The target is a Transposase IS111A/IS1328/IS1533 N-terminal domain-containing protein from a Nitrososphaeria archaeon; the chain modelled may be only one domain of it. Target sequence: MSRAVYVDTSRTSINGKRRKKPHVVYDGERIFQINKLTKLKSVNEVFIYTLFPEIYEEVLELLKRNIRIYLVRNTRILKKLRLENNMKKSDENDAVILSKISRDGSRLLTIQEVEKKDVAKKIVNLLLR

The binder is a nanobody (VHH) of 121 residues. Starting sequence: QVQLQESGGGLVQAGGSLRLSCAASRSLSSKYNLNWYRQPPGMQRELVATILSSGNILYADSVKGRFTISRDRARNTVYLQMNSLKPEDTGVYYCNAQHSSLDADSNDDYWGQGTQVTVSS

This is the structural model for those sequences.
Amino acid sequence: MSRAVYVDTSRTSINGKRRKKPHVVYDGERIFQINKLTKLKSVNEVFIYTLFPEIYEEVLELLKRNIRIYLVRNTRILKKLRLENNMKKSDENDAVILSKISRDGSRLLTIQEVEKKDVAKKIVNLLLR
Amino acid sequence: QVQLQESGGGLVQAGGSLRLSCAASRSLSSKYNLNWYRQPPGMQRELVATILSSGNILYADSVKGRFTISRDRARNTVYLQMNSLKPEDTGVYYCNAQHSSLDADSNDDYWGQGTQVTVSS
């Protein structure tokens, strides 16, 4: 029915080249790795704490599929929650910690705002050629 | 193909301890998460503890500080040490080996048959 996942997102690379650090996904039951967010199946809601420029296109594709994407309002809470839960810093722990943030602690991303960011990124990339 | 077999379940009084074992029929690669799930009576199965393919260990909030997951690579065995047991820990406990990546072409998600744990008050 309704399925939410919590994702510690990763850049594809520092210079746009793909690296061996995939996104880490927690679905409330299991922890997975995926190379692209577009590989998520049967998901209605995605919670993230970082919206990297490298993932704007992946995020846009999910938004166009009518998947709701929530961005954490205050990332400082992650450190606090890790300490409260006796967790070390790791991609896996951060994905689980996302599931402990109340919905009031996140905001819904819109297609329009991410499209603007993606266009701005592409313009900057062209100017720096 | 891998077969998983749990053992060590039983009846125990609240406050007691049990150690569950999960023997694998052959070695599993480091690409697998090793999990313990439980299914309380009349409820959905829930994750209890995991050793992730990265080596990181996670516990459900309800068992933190009381349960310890570990593995013996030489014996292809995963353990769950359960201390300070409570009646709400009652259920069927399942061992599971799950490929850590959704990008893999494998449907190598292996489950044991389960072992009953009953904690009396």

Nothing described here has been made or tested: the structures and the effects on binding are all computed.

The site centres on the target strand I31-F32-Q33-I34, with E29 and R30 on one side, N35 on the other, and helix residues E92 and N93 nearby. In the starting model, binder CDR3 runs along the strand: S100 and L102 pair with Q33 backbone to backbone, L102 packs on F32 and I34, and D109 forms a salt bridge with R30. CDR2 covers I31 and E92, mainly through L52 and L58. Each trial changes the current lead, which at first is this starting design.

Trial 1 combines Q98K, L102P and S106D, all in CDR3. Q98 packs on target R30 and hydrogen-bonds to the backbone of I31; L102 has the strand contacts described above; S106 has no steady contact. In the Q98K, L102P, S106D variant, the binder's hold on the target is predicted to be weaker, and the lead stays. The model gives no reliable placement, so new contacts cannot be read. One plausible factor is K98, whose positive charge would sit near that of R30.

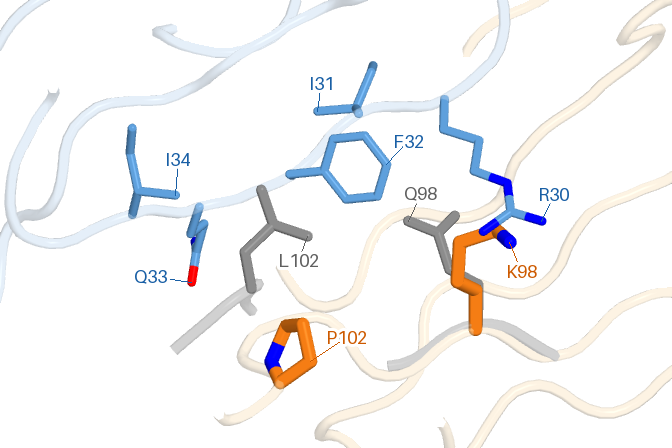
Close-up of Q98K and L102P, laid onto the earlier design's pose, near target R30, I31, F32, Q33 and I34; old side chains are gray, new ones orange and target residues blue. In every panel, a dashed line is a polar contact in that particular model; the description keeps to bonds found in a majority of the models.

Trial 2 makes L52W and L58T in CDR2 and D103Y in CDR3. L52 packs on target I31 and E92, L58 packs on I31, and D103 packs on I34 and N35 while hydrogen-bonding to N35. It is this trio that is being evaluated, and the resulting binder is modelled as a looser one than the current lead, which is kept. The interface is again too uncertain to read. Y103 may suit the spot poorly, being bulkier than aspartate and uncharged.

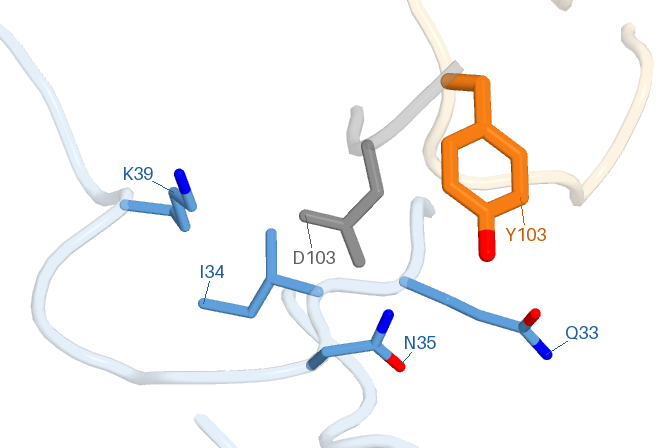
Close-up of D103Y with target Q33, I34, N35 and K39.

Trial 3 tests L34M in CDR1, N56I in CDR2 and S101F in CDR3. L34 has no steady target contact, N56 hydrogen-bonds to target S90 and N93, and S101 only grazes Q33. After these mutations, the binder is predicted to have a looser grip, and the lead is unchanged. No trustworthy contacts emerge for the new residues. Isoleucine cannot replace the hydrogen bonds of N56, which may contribute to the loss.

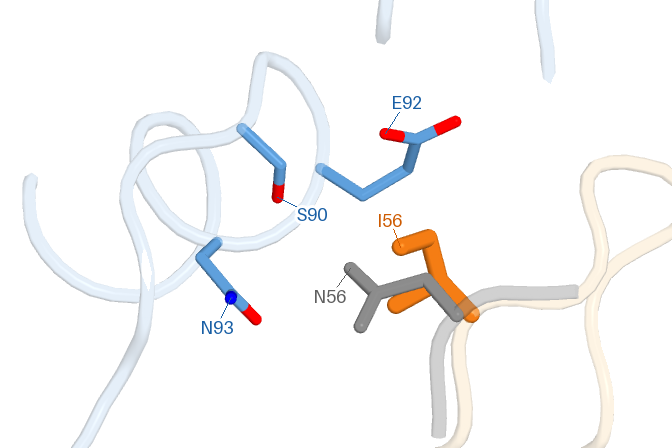
Close-up of N56I with target S90, E92 and N93.

Trial 4 stays within CDR3: L102P, A104P and N107D. L102 packs on target F32 and I34 and pairs with the Q33 backbone; A104 and N107 make no steady contact. Together, the three mutations are predicted to weaken binding to the target, so the lead stands. The variant's pose is not dependable. Proline lacks the backbone N-H of other residues, so P102 may disturb the pairing with Q33.

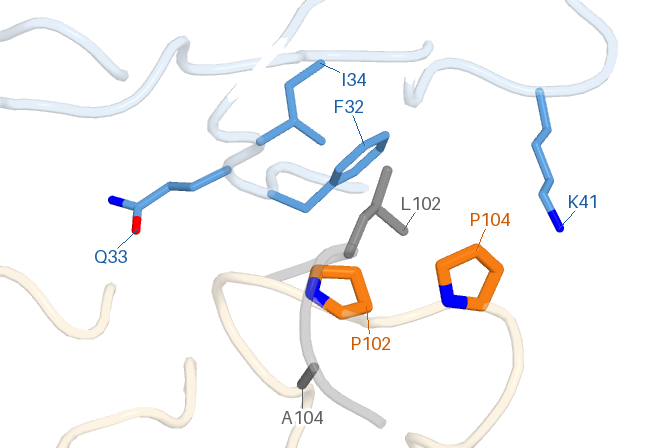
Close-up of L102P and A104P with target F32, Q33, I34 and K41.

Trial 5 brings S54Y in CDR2 with Q98W and D103S in CDR3. S54 hydrogen-bonds to target E92, Q98 engages R30 and the I31 backbone, and D103 contacts I34 and N35. With these changes, the binder is expected to hold the target less firmly, and they are dropped. The new contacts remain unresolved. S103 is shorter than aspartate and uncharged, so it may not recover the interactions with N35.

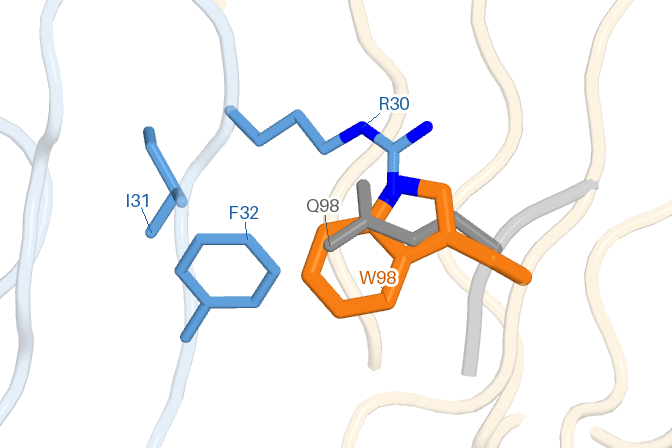
Close-up of Q98W, laid onto the earlier design's pose, with target R30, I31 and F32.

Trial 6 joins L52V in CDR2 to N96Q and L102V in CDR3. L52 packs on target I31 and E92, N96 touches nothing steadily, and L102 packs on F32 and I34 beside its backbone pairing with Q33. In this variant, the binder's hold on the target is predicted to be far stronger; all three mutations carry forward into a new lead. V52 and V102 keep their predecessors' contacts, Q96 still has none, and L58 now also packs on E92. Valine is smaller but still hydrophobic, which may ease the fit, yet so few new contacts do not explain so large a gain.

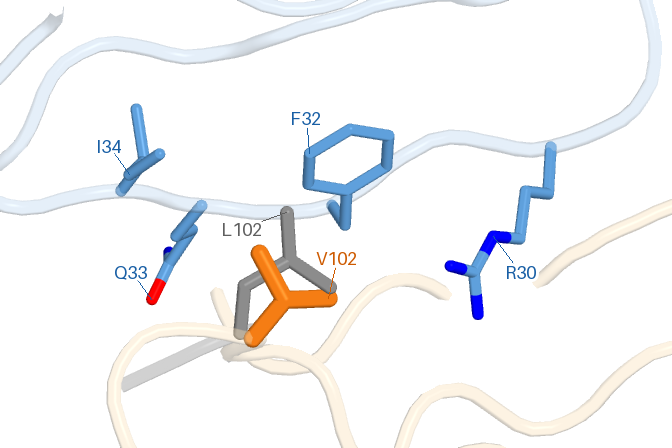
Close-up of L102V with target R30, F32, Q33 and I34.

Trial 7 applies V52L in CDR2 with Q98H and S101D in CDR3. V52 packs on target I31 and E92, Q98 on R30 with a bond to the I31 backbone, and S101 lightly meets Q33. The trio under evaluation gives, by prediction, a far looser binder than the current lead, which remains. Its interface cannot be read with confidence. V52L restores the larger leucine and so may undo part of the previous gain, though the other two mutations could matter as much.

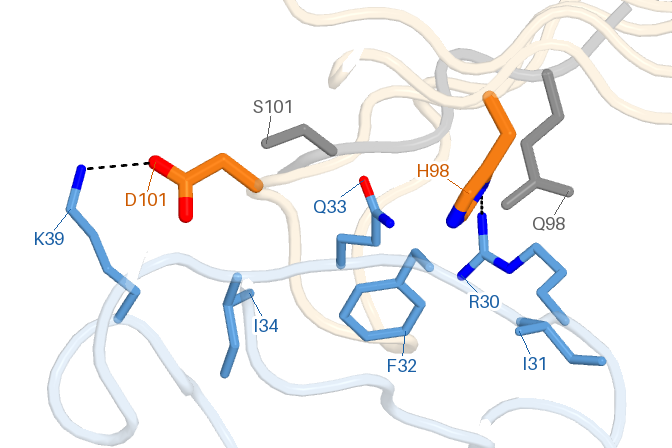
Close-up of Q98H and S101D with target R30, I31, F32, Q33, I34 and K39.

Trial 8 sets N56D and L58R in CDR2 beside D105G in CDR3. In the current lead N56 hydrogen-bonds to target E92, L58 packs on I31 and E92, and D105 has only slight contact with K41. After these mutations, the binder's grip is expected to be much looser, and the lead is retained. The modelled contacts are not reliable. D56 would place a negative charge near that of E92, a likely source of repulsion.

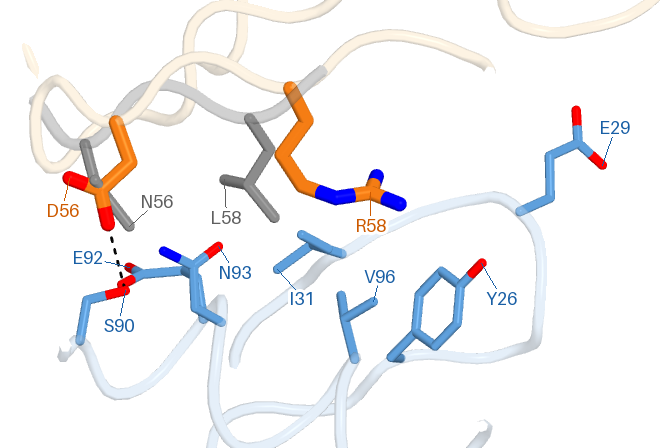
Close-up of N56D and L58R with target Y26, E29, I31, S90, E92, N93 and V96.

Trial 9 pairs V52G and L58F in CDR2 with S100P in CDR3. V52 and L58 both pack on target I31 and E92, while S100 pairs with Q33 through the backbone. The combined change is predicted to weaken binding to the target greatly, and none of it is kept. No settled interface is available for comparison. G52 has no side chain with which to replace valine's packing, which may be part of the cause.

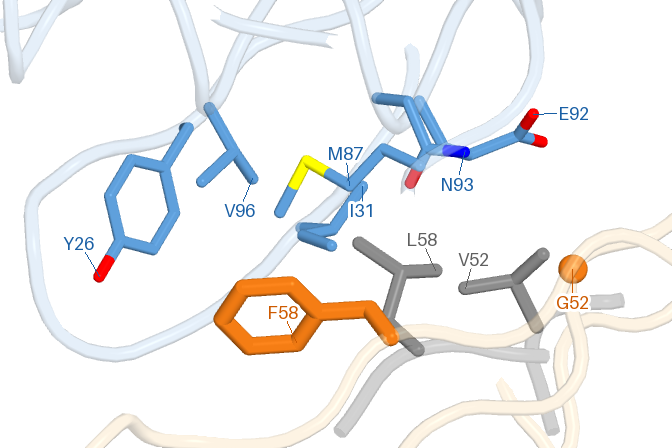
Close-up of V52G and L58F with target Y26, I31, M87, E92, N93 and V96.

Trial 10 changes CDR3 alone: Q98Y, S101F and N107G. Q98 packs on target R30 and bonds to the I31 backbone, S101 brushes Q33, and N107 is free of steady contact. With these mutations, the binder is modelled as holding the target more firmly, and all three enter the new lead. Y98 keeps the old contacts and adds F32; F101 packs on P22, Q33 and I34; G107 still touches nothing. S100 gains a side-chain hydrogen bond to Q33, while the salt bridge between binder D61 and target K100 is lost. The added aromatic surface probably helps.

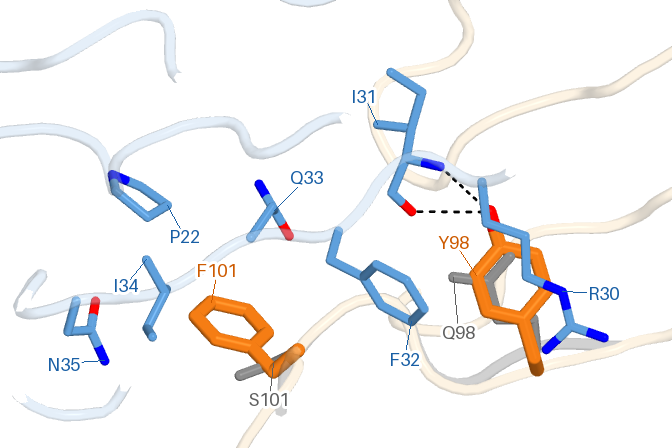
Close-up of Q98Y and S101F with target P22, R30, I31, F32, Q33, I34 and N35.

Trial 11 combines L58I in CDR2 with F101N and D109I in CDR3. L58 now makes only light contact with target I31, E92, N93 and V96; F101 packs on P22, Q33 and I34; D109 forms a salt bridge with R30. In this variant, the binder's hold on the target is predicted to be far weaker, and the lead persists. The pose is too unsure to interpret. Uncharged I109 cannot maintain the salt bridge, a likely cost.

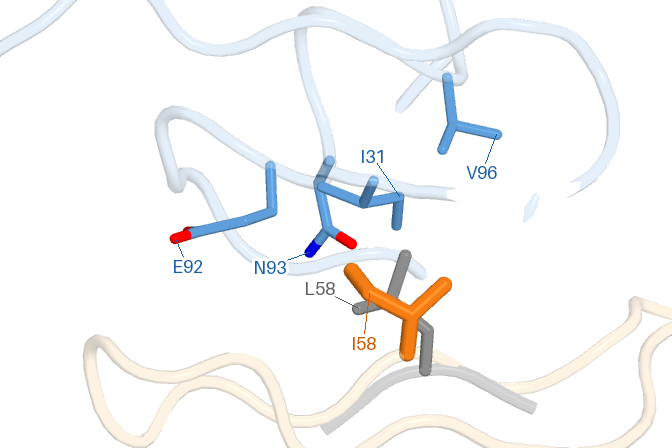
Close-up of L58I with target I31, E92, N93 and V96.

Trial 12 repeats L58I, now with Y98Q and F101P in CDR3. L58 touches its target neighbours lightly, Y98 covers R30 and F32 and bonds to the I31 backbone, and F101 packs on P22, Q33 and I34. The binder being evaluated is, by prediction, looser than the current lead, which is kept. Here the contacts are readable: I58 packs on I31, E92 and V96, Q98 loses F32, and P101 merely grazes Q33. The salt bridge from D61 to target K100 returns, but the loss of aromatic packing may outweigh it.

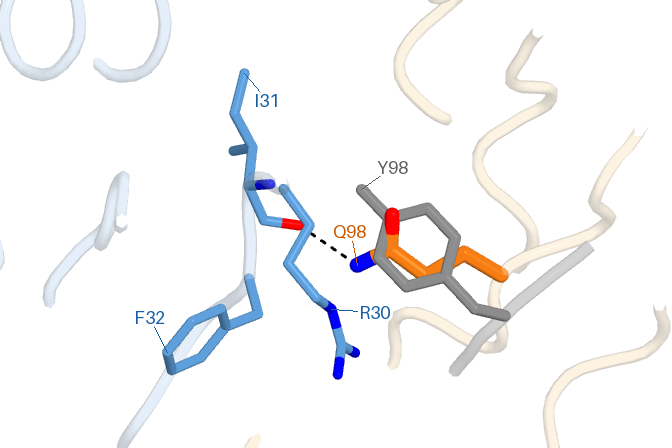
Close-up of Y98Q with target R30, I31 and F32.

Trial 13 introduces S53I in CDR2 with Q96H and S100I in CDR3. S53 has slight contact with target Q33 and Q96 with R30, while S100 bonds to Q33 through both backbone and side chain. After these mutations, the binder is predicted to grip the target much more loosely, so the lead does not change. The variant offers no clear set of contacts. I100 cannot form the side-chain hydrogen bond of serine, which may hurt.

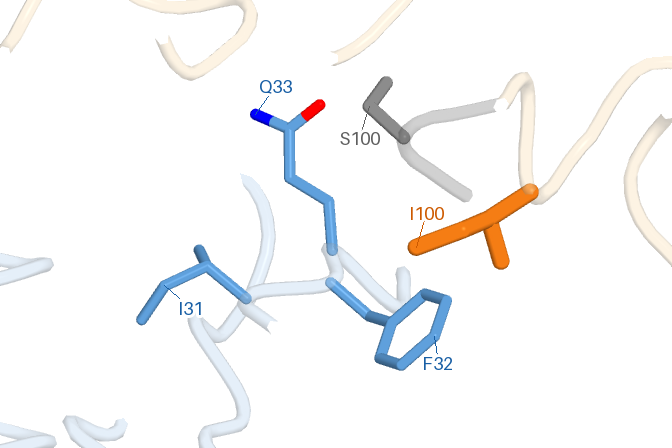
Close-up of S100I, laid onto the earlier design's pose, with target I31, F32 and Q33.

Trial 14 alters CDR3 with Q96Y, S100F and D103E. Q96 lightly touches target R30, S100 makes its two kinds of hydrogen bond to Q33, and D103 packs on K39. This set is predicted to weaken binding to the target greatly, and the lead holds. Where the new side chains settle is uncertain. E103 keeps the negative charge, so its extra length may be what fits poorly, if this position matters here.

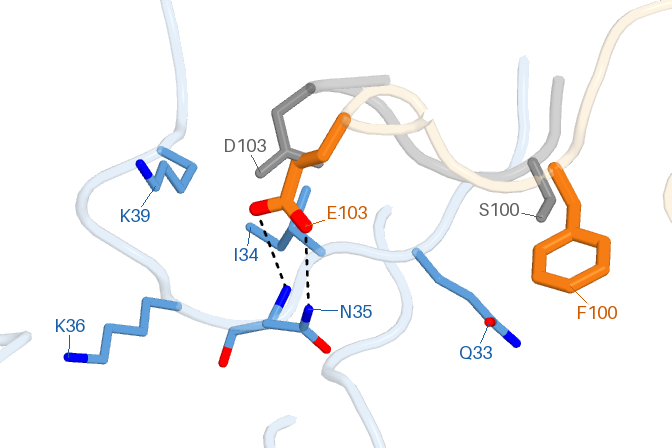
Close-up of S100F and D103E with target Q33, I34, N35, K36 and K39.

Trial 15 makes two mutations, L34M in CDR1 and S106D in CDR3. Neither L34 nor S106 has a steady target contact. With both in place, the binder is expected to hold the target more firmly, and they are carried into the new lead. M34 and D106 still make no steady contact. Elsewhere, L58 packs on target I31 again and Q96 gains a hydrogen bond to R30, while Y37 loses one to R30. These shifts do not clearly explain the improvement.

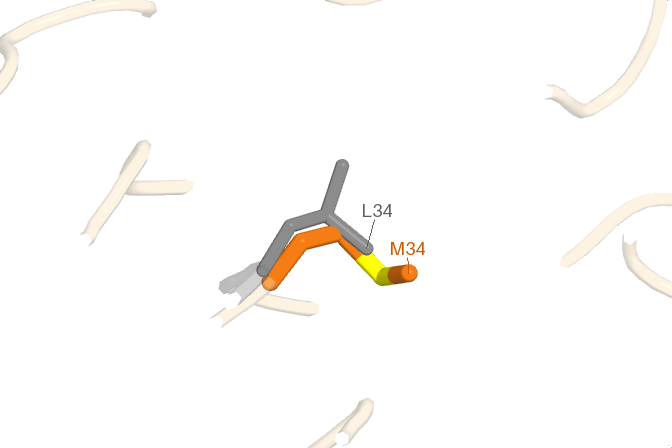
Close-up of L34M, with no target residue close enough to be drawn.

Trial 16 applies Q96G, Y98N and F101I in CDR3. Q96 hydrogen-bonds to target R30, Y98 packs on R30 and F32 and bonds to the I31 backbone, and F101 covers P22, Q33 and I34. In this variant, the binder's hold on the target is predicted to be far weaker, and the lead stays. G96 loses its contact, N98 keeps R30 and the I31 bond but not F32, and I101 only skims Q33 and N35. The lost aromatic surface is a probable contributor.

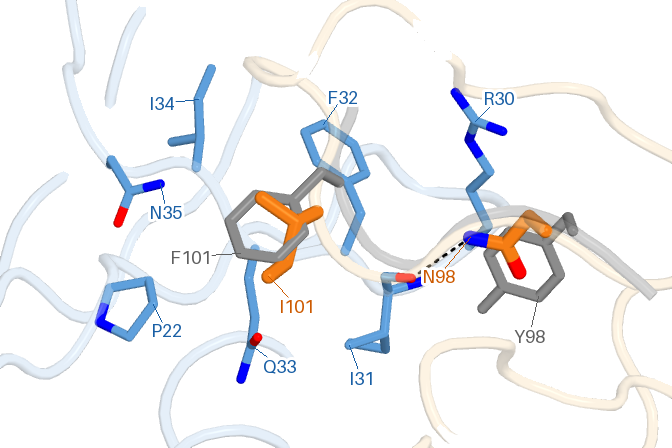
Close-up of Y98N and F101I with target P22, R30, I31, F32, Q33, I34 and N35.

Trial 17 joins L58Y in CDR2 to F101I and D109L in CDR3. L58 packs on target I31 and E92, F101 on P22, Q33 and I34, and D109 is salt-bridged to R30. The binder under evaluation is modelled as far looser than the current lead, and the mutations are discarded. Y58 gains a hydrogen bond to N93 and packs on I31 and V96, I101 keeps P22 and Q33, and L109 has only faint contact with R30. The lost salt bridge may outweigh the new bond.

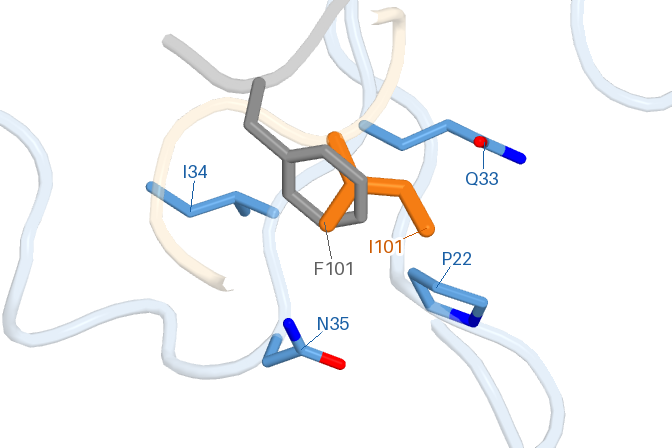
Close-up of F101I with target P22, Q33, I34 and N35.

The best design overall is the lead set in trial 15, predicted to bind far more tightly than the start. It carries L34M, L52V, N96Q, Q98Y, S101F, L102V, S106D and N107G. Final sequence: QVQLQESGGGLVQAGGSLRLSCAASRSLSSKYNMNWYRQPPGMQRELVATIVSSGNILYADSVKGRFTISRDRARNTVYLQMNSLKPEDTGVYYCQAYHSFVDADDGDDYWGQGTQVTVSS

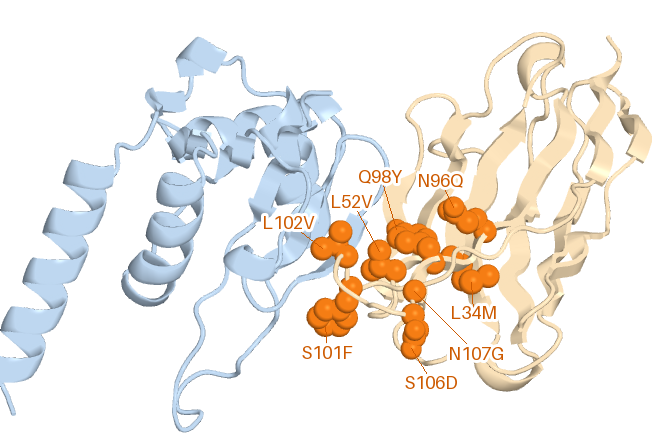
The whole final complex, with the target pale blue, the binder pale orange, and the side chains that differ from the start shown as orange spheres.

What the predictions favor is a CDR3 that follows the target strand, with a compact hydrophobic residue at 102 (valine in the lead) over F32 and I34. Proline at 102 appears only in weaker variants. Serine suits 100, where it bonds to Q33; proline, isoleucine and phenylalanine there all accompany losses. Aromatic side chains serve well in the lead as Y98, over R30 and F32, and F101, over P22 and I34, but aromaticity alone is no guarantee: W98 and H98 come in weaker sets. Aspartate is favored at 109, opposite R30, and at 103, where tyrosine, serine and glutamate all fare worse in combination.

In CDR2, V52 and L58 give I31 and E92 a hydrophobic cover, and N56 adds a polar contact with E92. The predictions advise against an acid at 56, beside E92, and against losing the side chain at 52. No replacement for L58 appears in an improved variant. Because every trial changes several residues at once, these are preferences of position and chemistry, not measured contributions. The predicted benefit that arrives with L34M and S106D, neither of which makes a steady contact, remains unexplained.